# Shaping a minibinder for an HNH domain protein

The target was an HNH domain-containing protein from Gammaproteobacteria, possibly one domain of a longer chain. The site was a mostly helical surface with neighbouring loops, mixing charged, polar and hydrophobic side chains.

Target sequence: MIKFEKEFIEYLMSRHKAVKIDTACSYLSYLRRVDKQLYGINFHTEVTCLDDIKNLVLGLRATGMPERSINNCDVAMRAYLNFIDVVINSEKLFPEESNIYVEGTTVSVKVNRFERNLKARVACIGHHGVTCKVCDINFNYTYGRIGTGFIHVHHVKPLSEINQEYIVDPVNDLVPVCPNCHSMLHRKTPPYTILELKKIMAK

Starting binder, 73 residues: RRRRGGDNMYYVITIFLNGEYQDTLDGFDTREEAEDAAAFLREDVPHLYAKENGLSPFDPFTFEVRVEEKEEE

In silico complex, binder last:
């Protein structure tokens, strides 16, 4: 089963500037071919790492699928895994940028690209550190090694001030926050400012 | 139509993280097909390989996708 088919098409076309809808649809068809050949694969739950893809490739080869076809499926599975990690599962890391709407049986996902930018995240963390700007938790200090490097980034520039030419400034537009404070910032729309939430906590 | 010599060529993609071998995808018929796939891989998989190798989001790394021509035996 291939979940988020429309979102995957949009991801392919936006991330790969030369990709047209026909090429993106071919990638979805390769995933459907894997699902058919291997008698049902829930890609979003059963394919969570590169080793899972390698195992599926071995399975496809065992069916006698030509290597060219296997290569197409392999590349498509890797693209889908990255889409799940970066776009879909970013809700666990960046919930304030995901506009998830439950409308009957449909879910629309909008992802704030600014907080998903891995280069900007690295620059933000490099400048600001890994201490929450609201509550000052450092996960390495609190949890030891398992907490090393664990922090969310929060986009502080109001979306109303952003245009199509905007390029995120990792130093001034992103701040590190813990998951708890990140969630509290989003208790309203538009989100509380860092300062507003600090004032709330000081009461 | 039978191919000999250069017509028996196929192409291989080899992936490296921090200069260390990670993976091979082979069986591409033309350089154009391999380079197109490599372009996708260069954009889509660096995060996946970094994660699989235990790198944090803060660790800089180099990532190379190399297309090489091979001859069938």
């Amino acid at each position: 089963m291939i979940k988020f088919e429309k979102e995957f098409i949009e991801y392919l076309m936006s991330r790969h500037k030369a990709v047209k809808i026909d090429t993106a649809c071919s990638y979805l068809s390769y995933l459907r071919r894997v699902d058919k050949q291997l008698y049902g694969i829930n890609f979003h739950t059963e394919v969570t790492c590169l080793d899972d893809i390698k195992n599926l490739v071995l399975g496809l080869r065992a069916t006698g699928m030509p290597e060219r076809s296997i290569n197409n499926c392999d590349v498509a599975m890797r693209a889908y895994l990255n889409f799940i990690d970066v776009v879909i599962n970013s809700e666990k890391l960046f919930p304030e940028e995901s506009n998830i709407y439950v409308e009957g049986t449909t879910v629309s996902v909008k992802v704030n690209r600014f907080e998903r930018n891995l280069k900007a995240r690295v620059a933000c963390i490099g400048h600001h550190g890994v201490t929450c700007k609201v509550c000052d938790i450092n996960f390495n200090y609190t949890y030891g090694r398992i907490g090393t490097g664990f922090i969310h980034v929060h986009h502080v520039k109001p979306l109303s001030e952003i245009n199509q030419e905007y390029i995120v400034d990792p130093v001034n537009d992103l701040v590190p926050v813990c998951p708890n404070c990140h969630s509290m910032l989003h208790r309203k729309t538009p989100p509380y400012t860092i300062l507003e939430l600090k004032k709330i906590m000081a009461k | 139509r039978r191919r000999r010599g250069g017509d028996n060529m196929y192409y291989v993609i080899t992936i490296f993280l921090n200069g260390e071998y990670q993976d091979t995808l082979d069986g591409f018929d033309t350089r154009e097909e391999a380079e197109d796939a490599a372009a996708f891989l260069r954009e889509d998989v660096p995060h996946l390989y970094a994660k699989e190798n235990g790198l944090s989001p803060f660790d800089p790394f180099t990532f190379e996708v190399r297309v090489e021509e091979k001859e069938e035996e």

All structures and all verdicts on binding came from computation, not experiment. A script chose substitutions, and each design was compared with the best so far, the incumbent.

## Tyrosine at 28, glutamine at 44

The first design put tyrosine in place of the binder's loop residue Phe28 and glutamine in place of helical Asp44. The starting binder had no reliable placement, so neither had known contacts. The pair was predicted to impair binding and was dropped. Placement remained uncertain, leaving no structural explanation.

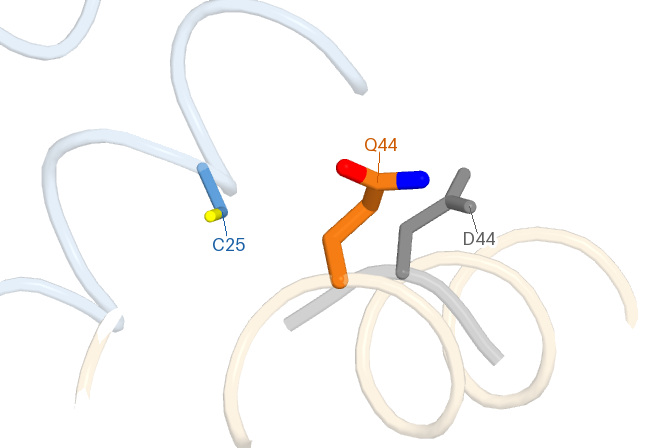
Glutamine in place of Asp44 near target Cys25, with the old binder overlaid on the new pose; close-ups show old side chains gray, new ones orange and target residues blue. In every panel, a dashed line is a polar contact in that particular model; a bond that most other predictions lack is treated as absent in the text.

## Tyrosine at 28, glutamine at 52

Tyrosine in place of Phe28 returned, now with glutamine in place of helical Glu52, again without known starting contacts. This design was predicted to bind more tightly and became the incumbent. Tyr28 rested against target Asn71, while Gln52 grazed target Leu50. Removing a negative charge near target Asp51 may have helped, though neither substitution was tested alone.

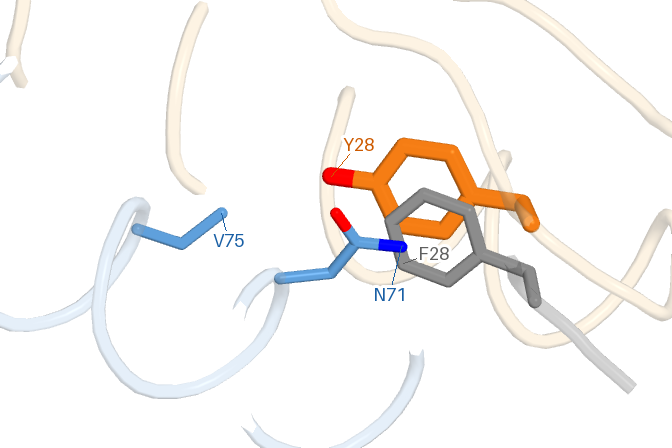
Tyrosine in place of Phe28, with target Asn71 and Val75.

## Phenylalanine at 25, serine at 45, aspartate at 58

Next came phenylalanine in place of strand residue Leu25, serine in place of helical Val45 and aspartate in place of loop residue Phe58. Leu25 and Val45 had leaned on target Arg78; Phe58 had no lasting partner. Predicted binding was about unchanged, so the incumbent stayed. In a shifted pose, Phe25 covered more target surface, Ser45 barely reached Arg78 and Asp58 found nothing. Gains and losses elsewhere may have cancelled.

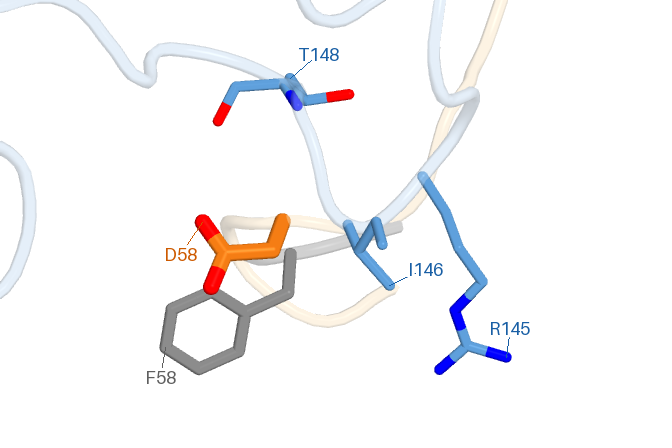
Aspartate in place of Phe58, with target Arg145, Ile146 and Thr148 and the old binder overlaid on the new pose.

## Isoleucine at 49, alanine at 51

The helix received isoleucine in place of Tyr49 and alanine in place of Lys51. Tyr49 had touched target Leu50 and hydrogen-bonded to Arg78; Lys51 had formed a salt bridge with target Asp85. The design was expected to be a weaker binder and was discarded. It had no dependable pose, plausibly because neither new side chain could make those polar links.

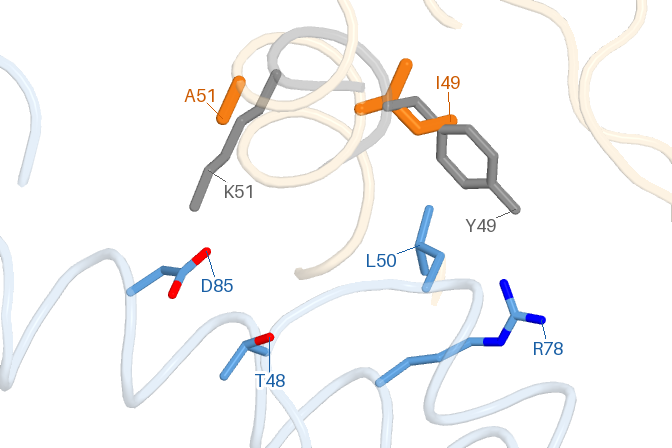
Isoleucine in place of Tyr49 and alanine in place of Lys51, overlaid on the earlier pose with target Thr48, Leu50, Arg78 and Asp85.

## Asparagine at 26, glutamine at 33

Asparagine in place of Asp26 and glutamine in place of Glu33 removed two charges. The backbone of loop residue Asp26 had hydrogen-bonded to target Asn71, and helical Glu33 had paired with target Arg68. Expected affinity stayed about level, and neither was kept. The backbone bond survived, Asn26 touched target Glu67, and Gln33 still lay against Arg68, suggesting that the salt bridge was dispensable.

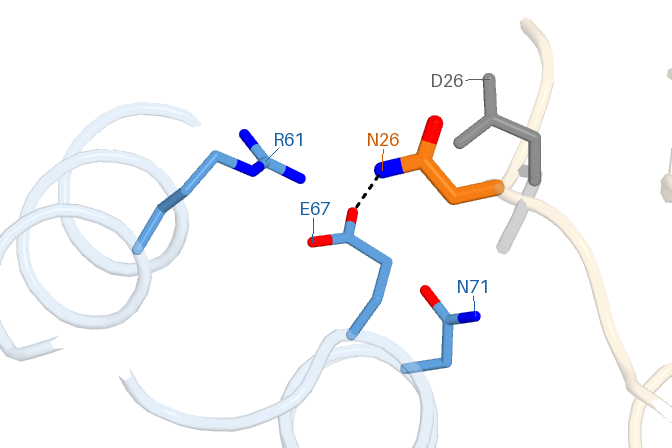
Asparagine in place of Asp26, with target Arg61, Glu67 and Asn71.

## Phenylalanine at 25, serine at 45

Phenylalanine in place of Leu25 and serine in place of Val45 revisited the two residues leaning on target Arg78, this time retaining Phe58. The pair was predicted to improve binding and was carried forward. The broad Phe25 ring spread across target Asn71, Asp74, Val75 and Arg78, a plausible source of the gain, while Ser45 only brushed Arg78. By comparison, Asp58 had apparently offset this pair's benefit earlier.

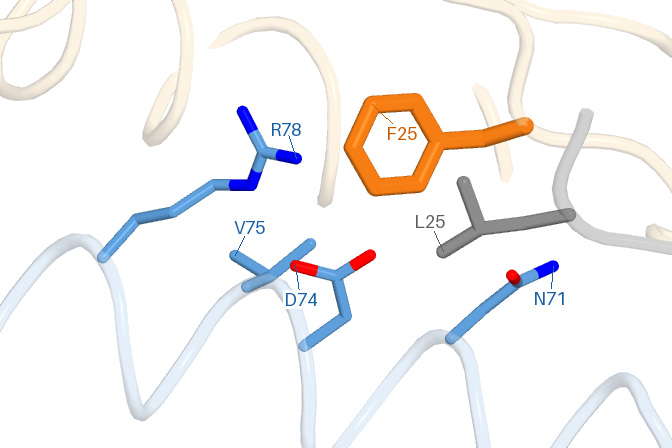
Phenylalanine in place of Leu25, with target Asn71, Asp74, Val75 and Arg78.

## Histidine at 49

Histidine in place of Tyr49 altered the ring that touched target Leu50 and hydrogen-bonded to Arg78. This lone substitution was expected to enhance affinity greatly, and it joined the incumbent. His49 kept both contacts, while new hydrogen bonds linked binder Asp44, Ser45 and Gln52 to target Asn82, Arg78 and the Leu50 backbone, respectively. The smaller ring perhaps let the helix settle more snugly.

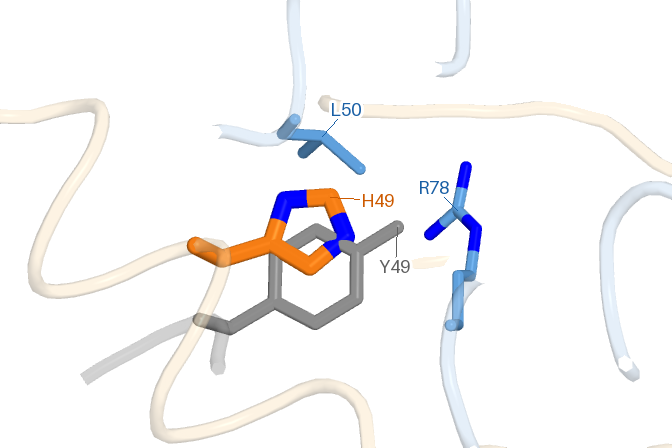
Histidine in place of Tyr49, with target Leu50 and Arg78.

## Phenylalanine at 41, serine at 43, alanine at 44

The helix took phenylalanine in place of Leu41, serine in place of Glu43 and alanine in place of Asp44. Leu41 had touched target Val75, and Glu43 target Arg15 and Lys17. Asp44 had bonded to target Tyr11, Arg15 and Asn82. Binding was predicted to be much weaker, and the design was dropped. The binder docked differently, with Phe41 against target Asp22, Cys25 and Ser26. Lost polar anchoring, added bulk or both could have dislodged it.

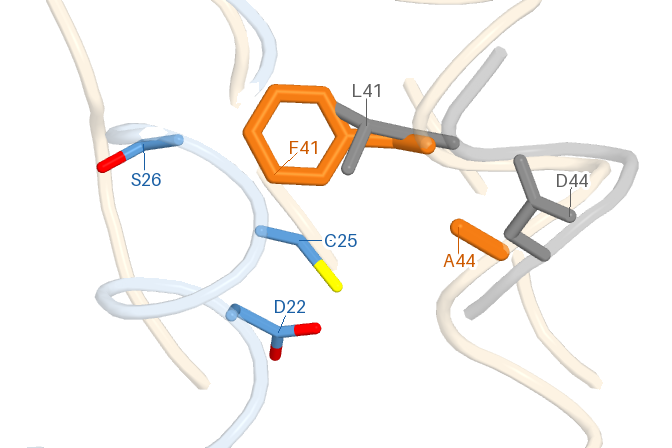
Phenylalanine in place of Leu41 and alanine in place of Asp44, with target Asp22, Cys25 and Ser26 and the old binder overlaid on the new pose.

## Glutamine at 23, leucine at 47, arginine at 56

This design combined glutamine in place of Asp23, leucine in place of His47 and arginine in place of Ser56. Strand residue Asp23 had formed salt bridges with target Lys54 and Arg78, helical His47 had hydrogen-bonded to target Asp85, and loop residue Ser56 had no steady partner. By the model, the result was far less likely to bind, so the incumbent held. The pose shifted: Gln23 hydrogen-bonded to target Asp74 and Arg78, Leu47 made only glancing contacts and Arg56 stayed unpaired. Losing the charge pairs and the Asp85 bond probably contributed.

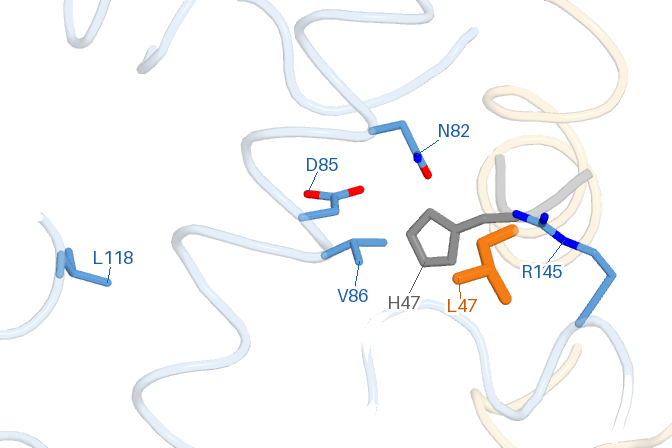
Leucine in place of His47, with target Asn82, Asp85, Val86, Leu118 and Arg145.

## Glutamate at 40 and 58

Two rings gave way, with glutamate in place of Phe40 and of Phe58. Helical Phe40 had nestled among target Arg15, Val19, Thr23, Tyr27 and Val75; Phe58 had skimmed target Arg121 and Ile151. The substitutions were expected to reduce affinity and were not kept. In a shifted pose, Glu40 gained salt bridges to target Arg15 and Lys17 but left Val19 and Thr23, and Glu58 had no steady contact. Charge pairing apparently could not repay the lost aromatic packing.

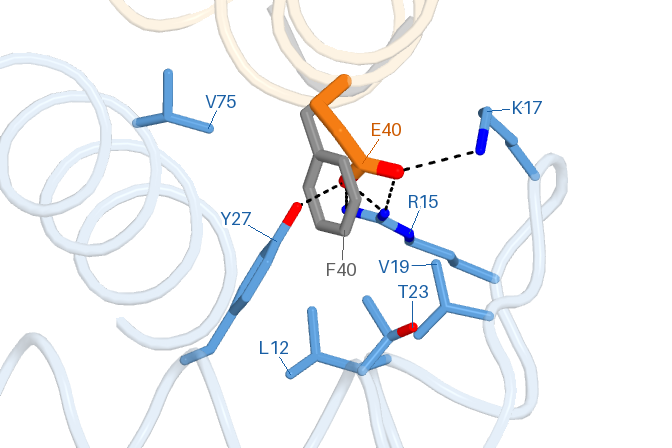
Glutamate in place of Phe40, with target residues including Arg15, Lys17, Val19 and Tyr27.

## Arginine at 37

Arginine in place of Ala37 lengthened a helix residue that had just reached target Val75. It was predicted to impair binding severely and was rejected. Arg37 hydrogen-bonded to target Asn72, but the pose moved, suggesting too little room for it.

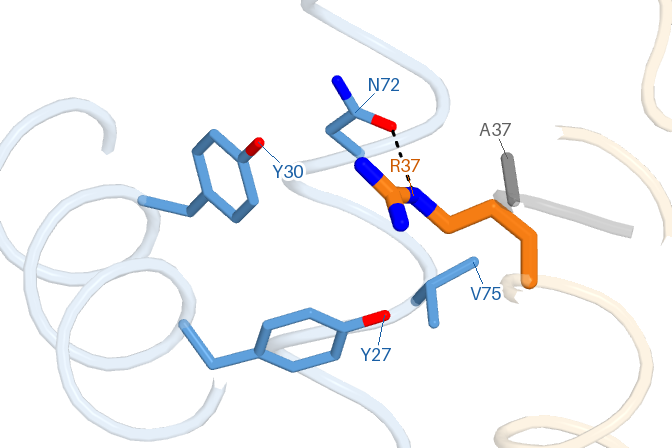
Arginine in place of Ala37, with target Tyr27, Tyr30, Asn72 and Val75.

## Phenylalanine at 23, tyrosine at 40, asparagine at 41

Phenylalanine in place of Asp23 came with tyrosine in place of Phe40 and asparagine in place of Leu41. The originals had supplied salt bridges to target Lys54 and Arg78 and packing around Val75. A far weaker binder was expected, and the incumbent remained. The pose shifted, Phe23 and Asn41 hardly met the target, and Tyr40 retained only target Val19 and Val75. Any of these losses could have mattered.

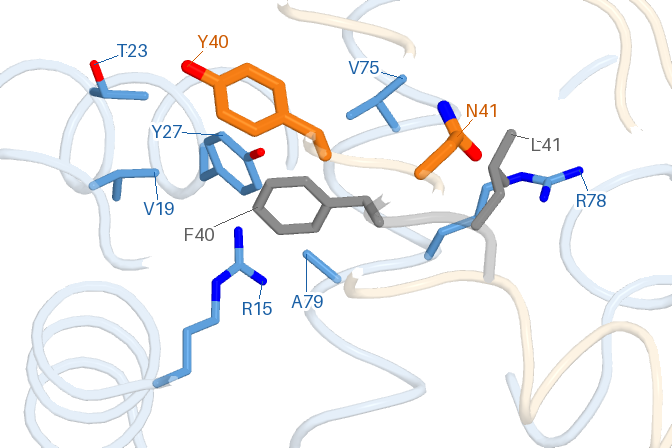
Tyrosine in place of Phe40 and asparagine in place of Leu41, with target residues including Val19, Val75 and Arg78.

## Proline at 26, glutamine at 44

Proline in place of Asp26 was paired with glutamine in place of Asp44. Asp26 had made the backbone bond to target Asn71, and Asp44 had bonded to target Tyr11, Arg15 and Asn82. The design was predicted to bind much more weakly and was set aside. Those hydrogen bonds persisted in a shifted pose, but the Arg15 salt bridge vanished, as did binder Ser45's bond to target Arg78. The missing charge or a stiffened loop may have been responsible.

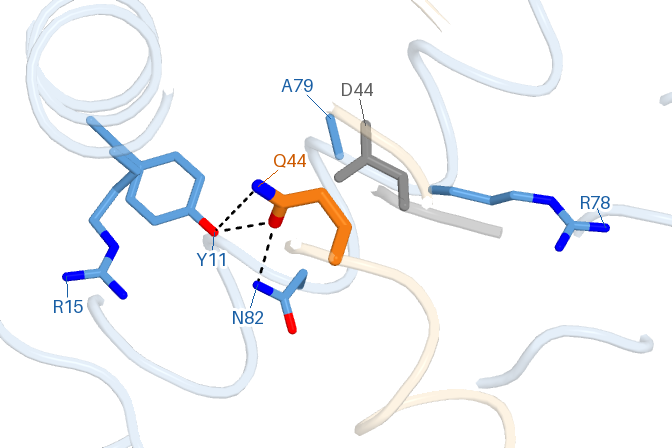
Glutamine in place of Asp44, with target Tyr11, Arg15, Arg78, Ala79 and Asn82.

## Tryptophan at 37

Tryptophan in place of Ala37 brought a large ring to the spot beside target Val75. Predicted affinity fell sharply, and alanine stayed. Trp37 pressed against target Asn72 and Val75, while binder Phe40 lost target Thr23. With both arginine and tryptophan disfavored, size seemed the likely problem.

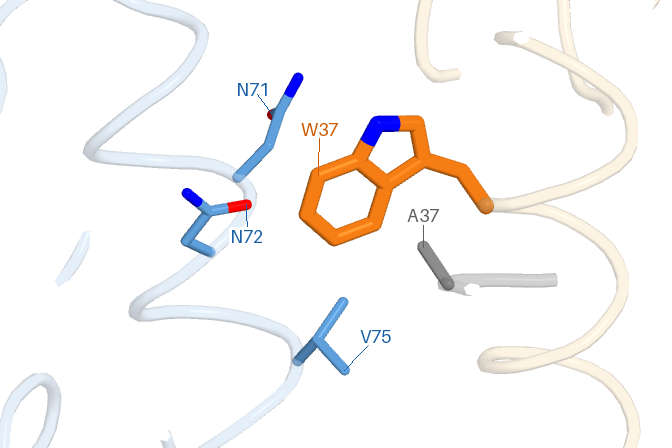
Tryptophan in place of Ala37, with target Asn71, Asn72 and Val75.

## Serine at 26

Serine in place of Asp26 shortened the residue whose backbone bonded to target Asn71. Binding was predicted to remain about the same, and the incumbent stood. The bond survived a shift in pose, consistent with a contact needing no particular side chain.

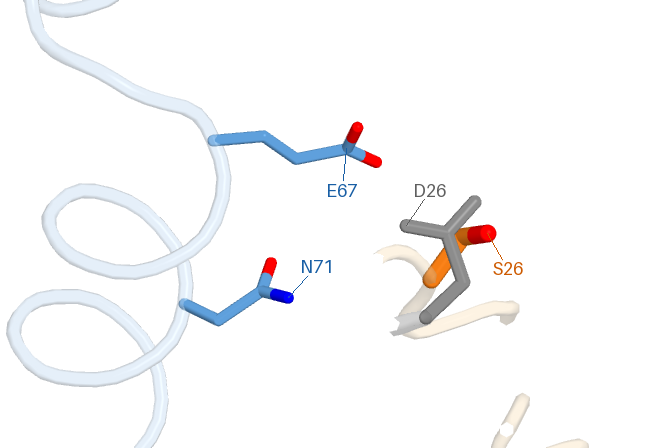
Serine in place of Asp26, with target Glu67 and Asn71.

## Valine at 13, proline at 33, tyrosine at 58

The binder received valine in place of strand residue Ile13, proline in place of Glu33 and tyrosine in place of Phe58. Ile13 had no steady target contact, Glu33 had paired with target Arg68, and Phe58 had skimmed target Arg121 and Ile151. This design was more likely to bind, by the model, and took over as incumbent. Val13 remained uninvolved and Pro33 rested on Arg68. Tyr58 lay against target Phe94, Glu96, Arg121 and His152, hydrogen-bonding to Glu96 and, through backbone, with Arg121. Its hydroxyl may have secured the loop, although it was not tested alone.

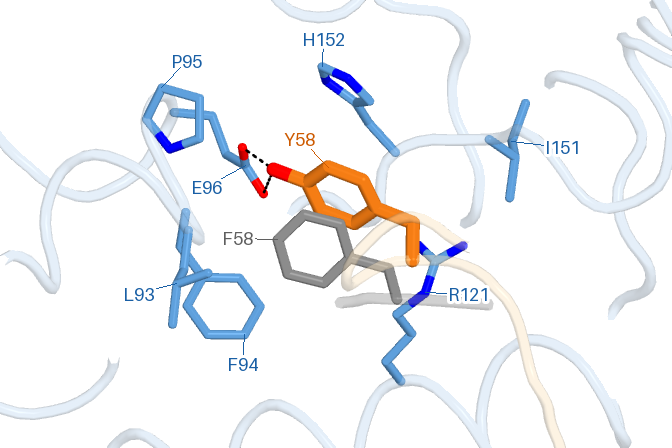
Tyrosine in place of Phe58, with target residues including Phe94, Glu96, Arg121 and His152 and the old binder overlaid on the new pose.

## Tyrosine at 49, phenylalanine at 58

Tyrosine in place of His49 and phenylalanine in place of Tyr58 restored two starting residues. His49 had engaged target Leu50 and Arg78, and Tyr58 the patch around target Glu96. The reversal was expected to reduce affinity greatly and was discarded. Tyr49 kept both contacts, but binder Ser45 again lacked its bond to Arg78. Phe58 lost the Glu96 bond and lay against target Phe150 and His152. Both changes may have contributed.

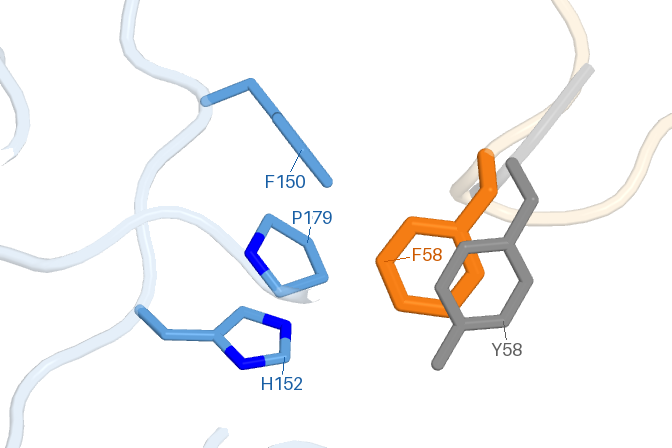
Phenylalanine in place of Tyr58, with target Phe150, His152 and Pro179 and the old binder overlaid on the new pose.

## The resulting binder

The best design overall carried Val13, Phe25, Tyr28, Pro33, Ser45, His49, Gln52 and Tyr58. It was predicted to bind far more tightly than the start, with a confidently modelled interface.

Final sequence: RRRRGGDNMYYVVTIFLNGEYQDTFDGYDTREPAEDAAAFLREDSPHLHAKQNGLSPYDPFTFEVRVEEKEEE

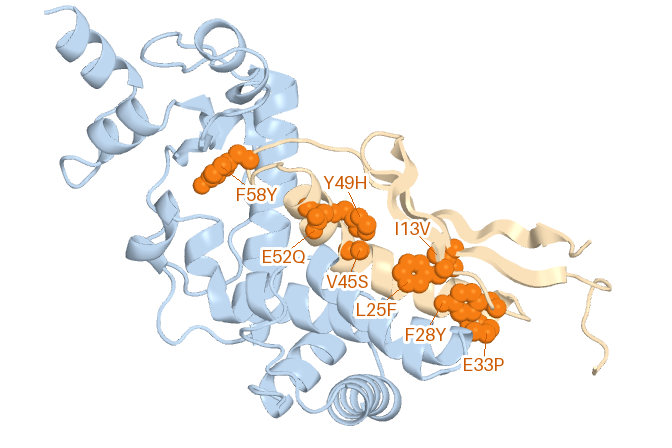
The final complex, with the target pale blue, the binder pale orange and side chains differing from the start as orange spheres.

## What this target wants

The predictions favored a binder that surrounded target Arg78 with an acid at 23, an aromatic ring at 25, and compact hydrogen-bonding residues at 45 and 49. Histidine at 49 was the clearest single gain.

Along the binder's helix, they favored hydrophobic Phe40 and Leu41 over target Val75, acidic Asp44 beside target Tyr11 and Arg15, and His47 and Lys51 facing target Asp85. Binder Leu48 and Gln52 met target Leu50, while tyrosines at 28 and 58 engaged the patches around target Asn71 and Glu96. Most of these preferences were inferred from contacts and combined substitutions.

Binder position 26 tolerated serine or asparagine, and 33 did not appear to need a charge. The modelled results argued against bulk at 37 and, less directly, against removing the acids at 23 and 44 or trading the rings at 40 and 58 for negative charges.